A minibinder for the UPF0125 protein HOH24_07850

This site on HOH24_07850, a UPF0125 protein from Gammaproteobacteria, poses a mixed chemical problem. Exposed backbone needs hydrogen-bond partners, while proline, tyrosine and leucine offer nonpolar surface amid positively charged arginines. All structures and binding outcomes here are computed, without experimental support.

Target sequence: MSEPTITVEVAYALPNCQHVEVLQLARGVTAREALALSGLPAGFPEIDVQGCPLGVFGRRVNDDCVLQSGDRLEIYRPLTNNPRETRRRLAAEGKMKSSIAKAAEKRR

Starting 68-residue binder: VSRRYRIVRRLRFRDPELDATFTATLLKDEDGEYYVMAIVDSSPKVSPEITADFRAQAYRELEELAEL

The two are predicted to dock like this:
């Protein structure tokens, strides 16, 4: 047993940005515990710390899932947290794919 | 009391020029509420603006599926 702690990432993604926090946590930490120990709930009060769905590398996990070093915990958020913004997007939806292509072209 | 979720949709696409991959999962709970996780995995050379653009587009595509 070489380390009393593990390194995990906790990721929270919004429509306009994503945040990844790197934590050193005790071995045996669960997914729900890691969220509660992160700084993300303080920065994003809308996070349902006790009830939001959680994932690891694109897979849904239970609250009691024991994390391993190198895991990335992913915080699911409600899709409909901004109904006014949703309506505005529907009005403009025909341009979505070209925005990604233009961003990639700029990178060239 | 654990809640049940089903995966409604997964999206994955990448930009080989940026070495960036977007991955998103849309869940629906037993009450019909939708939840999303959408993240960009990219090299350190990819700017935050580029990751935001990728995520915003895929997020909008997931919203179209959920807002029927």
């Amino acid at each position: 047993m070489s380390e009393p702690t593990i390194t995990v990432e906790v990721a929270y993604a919004l429509p306009n940005c994503q945040h990844v926090e790197v934590l050193q946590l005790a071995r045996g930490v669960t997914a729900r515990e890691a969220l509660a120990l992160s700084g993300l709930p303080a920065g994003f009060p809308e996070i349902d710390v006790q009830g939001c769905p959680l994932g690891v590398f694109g897979r849904r996990v239970n609250d009691d899932c024991v994390l391993q070093s190198g895991d990335r915990l992913e915080i699911y958020r409600p899709l409909t947290n901004n109904p006014r913004e949703t309506r505005r997007r529907l009005a403009a939806e025909g341009k979505m794919k070209s925005s990604i292509a233009k961003a990639a072209e700029k990178r060239r | 009391v654990s809640r049940r979720y089903r995966i409604v949709r997964r999206l994955r696409f990448r930009d080989p020029e940026l070495d960036a991959t977007f991955t998103a999962t849309l869940l629906k709970d037993e009450d019909g509420e939708y939840y999303v996780m959408a993240i960009v995995d990219s090299s350190p050379k990819v700017s935050p603006e580029i990751t935001a653009d990728f995520r915003a587009q895929a997020y909008r595509e997931l919203e179209e599926l959920a807002e029927l």

The binder's third strand pairs with target Arg77 and Leu79 through backbone hydrogen bonds, and its helix lies against the target's Pro15 turn. Each variant is made from the current lead, the best design so far.

The Arg3→Val/Leu18→Tyr/Tyr59→His mutant is predicted to bind less avidly than the starting design. Binder Tyr59 rests against target Pro15 and Arg77, whereas histidine touches Leu14 and Pro15 and hydrogen-bonds to Arg77. A smaller, more polar ring may suit this patch poorly, although the other mutations, both peripheral, could contribute.

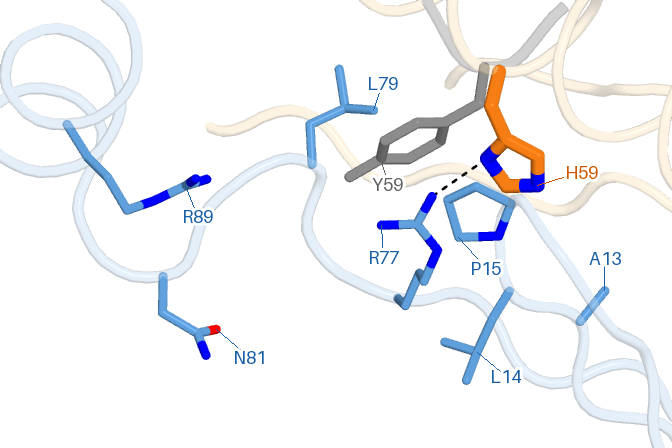
Tyr59→His is shown with the old side chain gray, the new one orange, and target residues including Leu14, Pro15 and Arg77 blue. Each close-up shows one of several predicted models, with close polar atoms joined by dashes; the discussion ignores those that don't recur across predictions.

Tyr5→Asn/Leu18→Asp is predicted to be strongly detrimental to binding. Binder Tyr5 spans target Pro53 and Arg60, but asparagine reaches only Arg60, and the binder shifts. Position 18 has no stable target contact, so losing the ring against proline is a plausible cause.

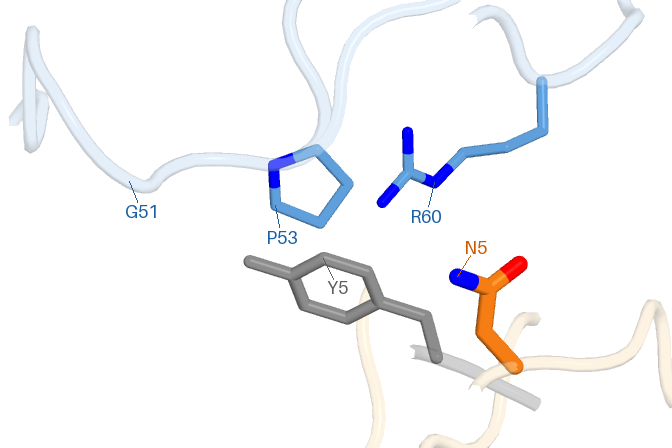
Tyr5→Asn is shown with target Gly51, Pro53 and Arg60.

Between the current lead and the Tyr35→Trp variant, neither is the clearly better predicted binder. Tryptophan keeps tyrosine's contacts with target Pro53, Tyr76, Arg77 and Pro78 and adds Cys52. Losses elsewhere, including binder Met37 against target Ala11, may offset this gain. The starting design stays.

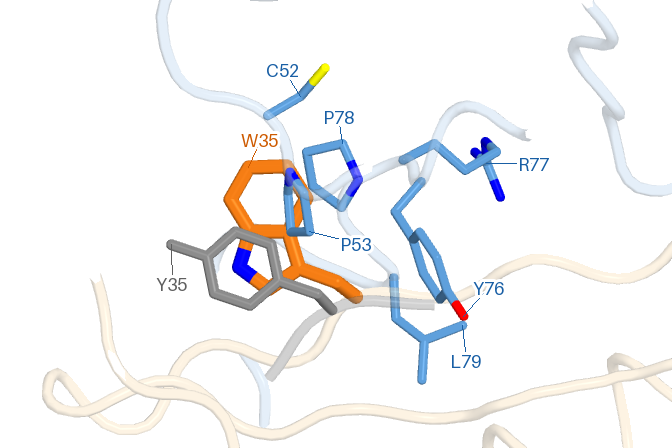
Tyr35→Trp is shown with target Cys52, Pro53, Tyr76 and Pro78.

With Val36→Ala/Arg55→Gln, the target is expected to be held more tightly, and this variant becomes the current lead. On the third strand, alanine keeps the backbone bond to target Arg77 but no longer packs against it. On the helix, arginine bonds to the target backbone from Leu14 to Cys17, while glutamine keeps the Cys17 bond and adds Gln18. The binder resettles, bringing its Ile39 against target Ala13 and its Thr51 against target Gln18. Smaller side chains may allow a better fit, but neither mutation can be credited alone.

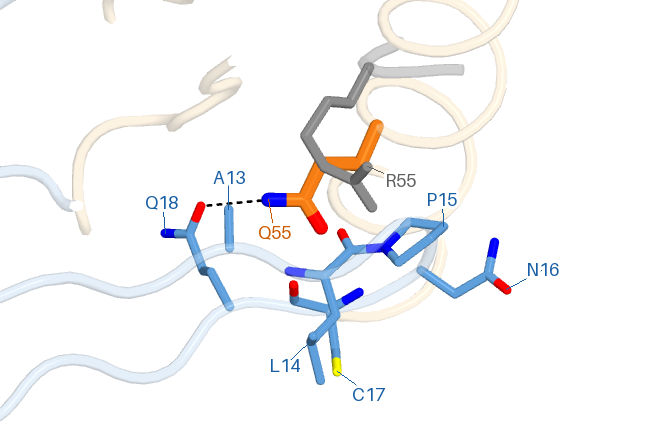
Arg55→Gln is shown with target Ala13 through Gln18.

The Phe13→Arg/Glu17→Asp mutant is predicted to bind less avidly than the current lead. Binder Glu17, in a loop, forms a salt bridge with target Arg107 that the shorter aspartate lacks, and the pose changes. Position 13 has no persistent target contact, although a charge there might disturb the binder's fold.

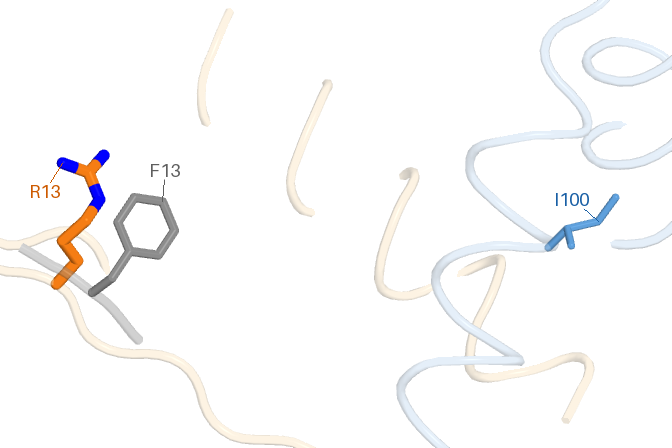
Phe13→Arg is shown with target Ile100.

Tyr59→Phe is predicted to benefit binding and is carried forward. In the lead, this helix tyrosine hydrogen-bonds to the backbone of target Ala13 and touches Leu14 and Pro15. Phenylalanine gives up the bond but packs against all of these, plus target Arg77 and Leu79. Removing the hydroxyl probably lets the ring settle better into nonpolar surroundings.

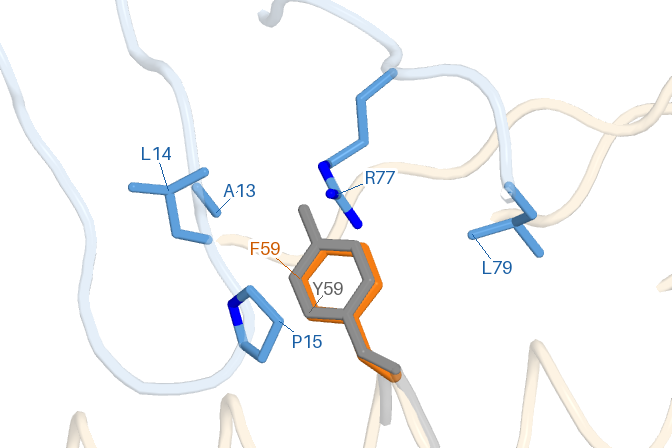
Tyr59→Phe is shown with target Ala13, Leu14, Pro15, Arg77 and Leu79.

Of the current lead and the Tyr5→Gln variant, the better predicted binder is the lead. Glutamine retains target Pro53 but loses Arg60, the reverse of asparagine. This suggests that the binder loop needs a broad ring to cover both.

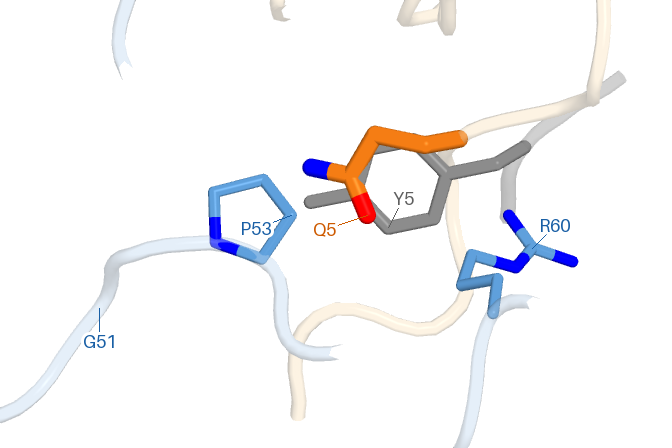
Tyr5→Gln is shown with target Gly51, Pro53 and Arg60.

Should Met37→Phe/Asp41→Arg be adopted, a weaker hold on the target is expected. On the third strand, phenylalanine keeps methionine's contacts with target Glu74 and Tyr76 and adds Ala11. In the following loop, however, arginine replaces a salt bridge to target Arg72 with a like charge. Repulsion may explain both the result and the accompanying shift in pose.

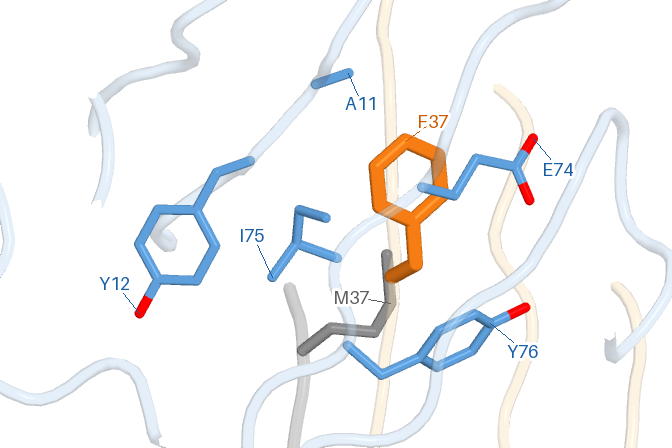
Met37→Phe is shown with target Ala11, Glu74 and Tyr76.

The Phe54→Met mutant is predicted to bind far less avidly than the current lead. The helix loses its contact with target Ile100, and neighboring binder Gln55 parts from target Pro15 and Asn16. The rigid ring may both supply nonpolar surface and help position the helix.

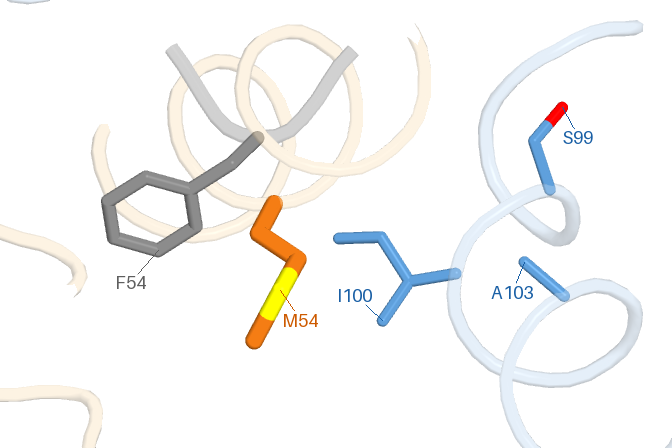
Phe54→Met is shown with target Ser99, Ile100 and Ala103.

Tyr34→Phe/Leu65→Ala is computed to be detrimental to binding. Position 34 keeps its backbone bond and packing with target Leu79, and position 65 has no lasting target contact either way. Binder Glu67 leaves target Thr86, but the contacts do not clearly explain the result.

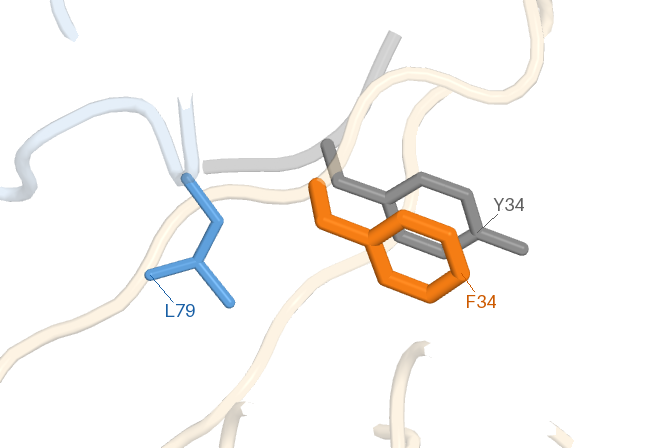
Tyr34→Phe is shown with target Leu79.

Between the current lead and the Phe13→Asp/Glu17→Pro/Ala38→Gly variant, the lead is by far the better predicted binder. These positions at most graze the target, yet the binder moves and its Tyr5 loses target Pro53 and Arg60. Aspartate and glycine are poor strand formers, so the damage may act through the binder's sheet.

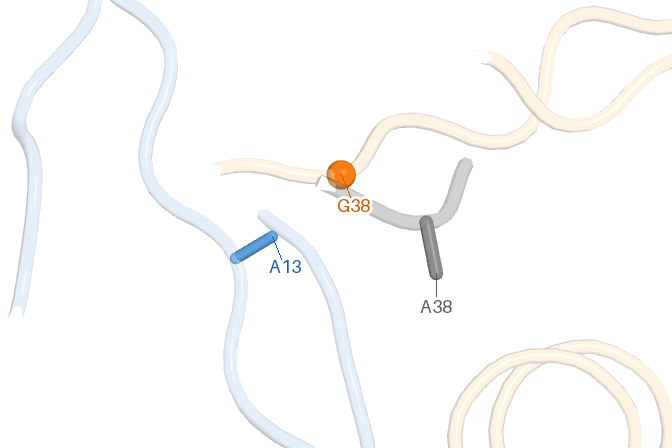
Ala38→Gly is shown with target Ala13, the old binder laid onto the new pose.

With Leu11→Pro/Phe13→Trp/Ala52→Leu, the target is expected to be held more weakly. Positions 11 and 13 lose faint contacts with target Ile100. Leucine on the helix meets target Asn16, while binder Gln55 trades packing against target Asn16 and Cys17 for Gln18. Proline, lacking a backbone NH, may also disrupt the first strand.

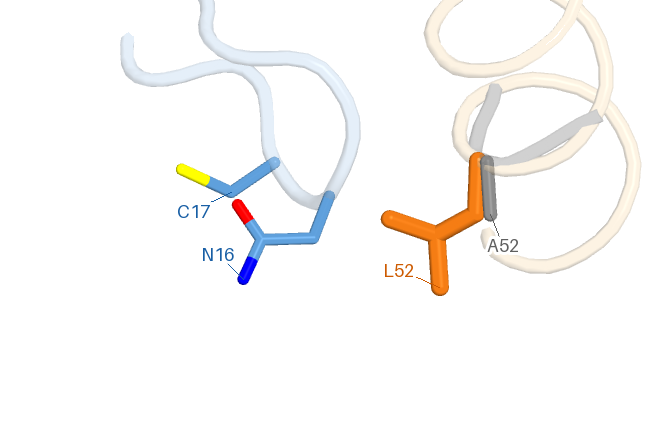
Ala52→Leu is shown with target Asn16 and Cys17.

The Pro16→Asp/Glu17→Asp/Tyr35→Ile mutant is predicted to bind much less avidly than the current lead. Isoleucine touches the same target residues as tyrosine, and neither loop position engages the target, so the contacts leave this unexplained. Loss of a flat aromatic face or a looser loop could be responsible.

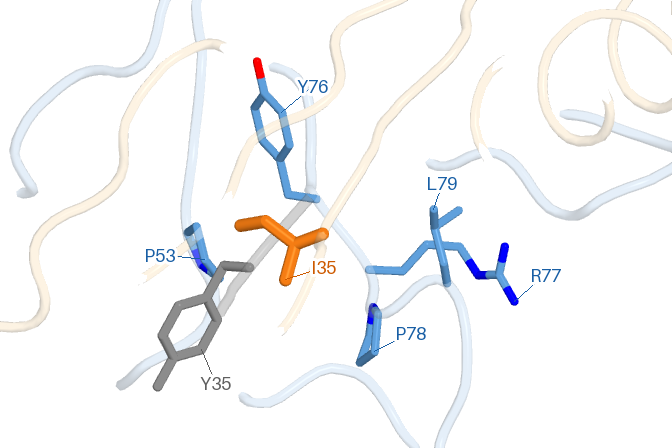
Tyr35→Ile is shown with target Pro53, Tyr76, Arg77 and Pro78.

Leu18→Ala/Thr25→Arg/Glu63→Gly is expected to be highly detrimental to binding. On the second strand, arginine preserves threonine's contacts with target Tyr76 and the Gly58 backbone, but brings positive charge to an arginine-rich region. Glycine nearly abandons target Leu79 and may destabilize the helix, while position 18 stays off the interface. These effects cannot be separated here.

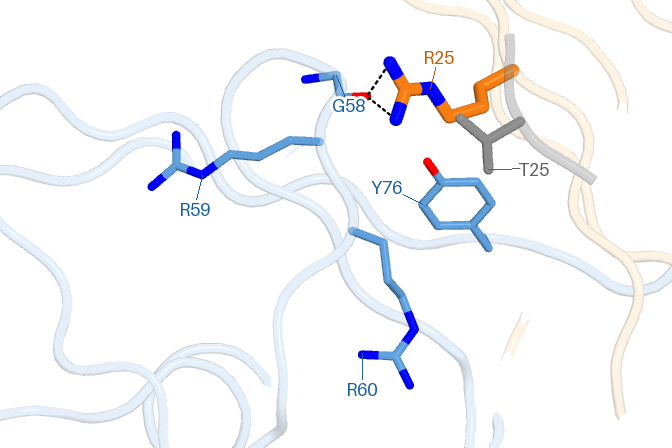
Thr25→Arg is shown with target Gly58, Arg59, Arg60 and Tyr76.

Of the current lead and the Val1→Gln/Tyr35→Trp/Thr51→Ile variant, the better predicted binder is the variant, which takes over. Tryptophan again adds target Cys52, and isoleucine extends the helix's contact from target Gln18 to Cys17. Position 1 makes no stable contact. Tryptophan alone is neutral in the starting design, which points toward the added nonpolar surface of binder Ile51, although no variant isolates it.

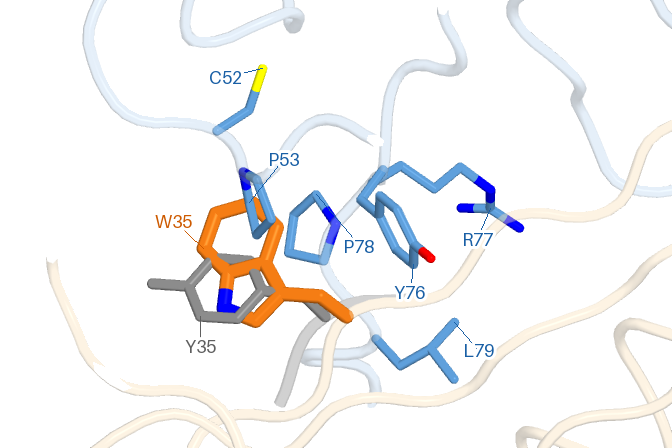
Tyr35→Trp is shown beside target Cys52, Pro53 and Tyr76 through Leu79.

Should Arg3→Tyr/Ile39→Trp be adopted, the modelled hold on the target weakens. Position 3 loses a glancing contact with target Arg60. Tryptophan keeps isoleucine's contacts with target Ala11, Gln18 and Arg72 and adds His19 and Val20. However, the binder shifts, separating its Thr25 from target Gly58 and its Ile51 from target Cys17. The extra bulk appears to cost more elsewhere than it gains locally.

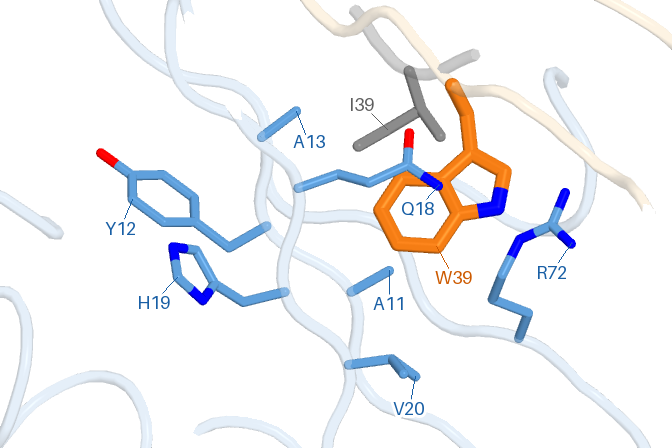
Ile39→Trp is shown with target Ala11, Gln18, His19, Val20 and Arg72.

The best design overall carries Val1→Gln/Tyr35→Trp/Val36→Ala/Thr51→Ile/Arg55→Gln/Tyr59→Phe. Its interface is confidently modelled, and it is predicted to bind far better than the start.

Final sequence: QSRRYRIVRRLRFRDPELDATFTATLLKDEDGEYWAMAIVDSSPKVSPEIIADFQAQAFRELEELAEL

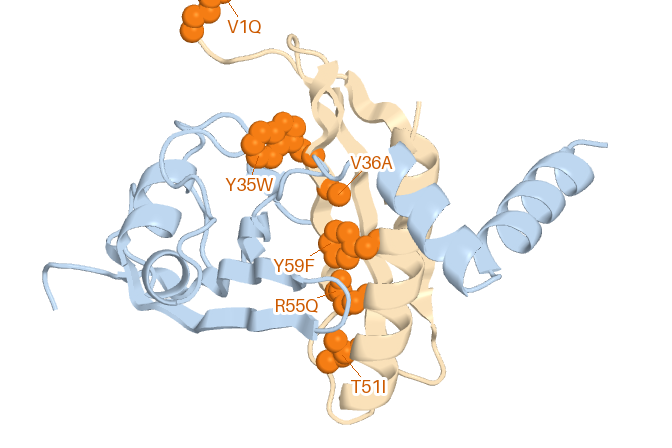
The final complex is shown with the target pale blue, the binder pale orange, and side chains that differ from the start as orange spheres.

The predictions favor a binder strand that pairs with target Leu79 and Arg77 through positions 34 and 36. Around it, they favor aromatic rings at binder positions 5 and 35 against target Pro53, a moderately sized hydrophobe at 39, and an acid at 41 facing target Arg72. On the helix, they favor phenylalanine at 54 and 59, with Ile51 and Gln55 against target Cys17 and Gln18, the glutamine accompanied by alanine at binder position 36.

The clearest things to avoid are amide side chains at binder position 5 and methionine at 54. Variants with several mutations also argue, less directly, against arginine at 25 or 41, extra bulk at 39, and new glycine or proline within the binder's strands or helix.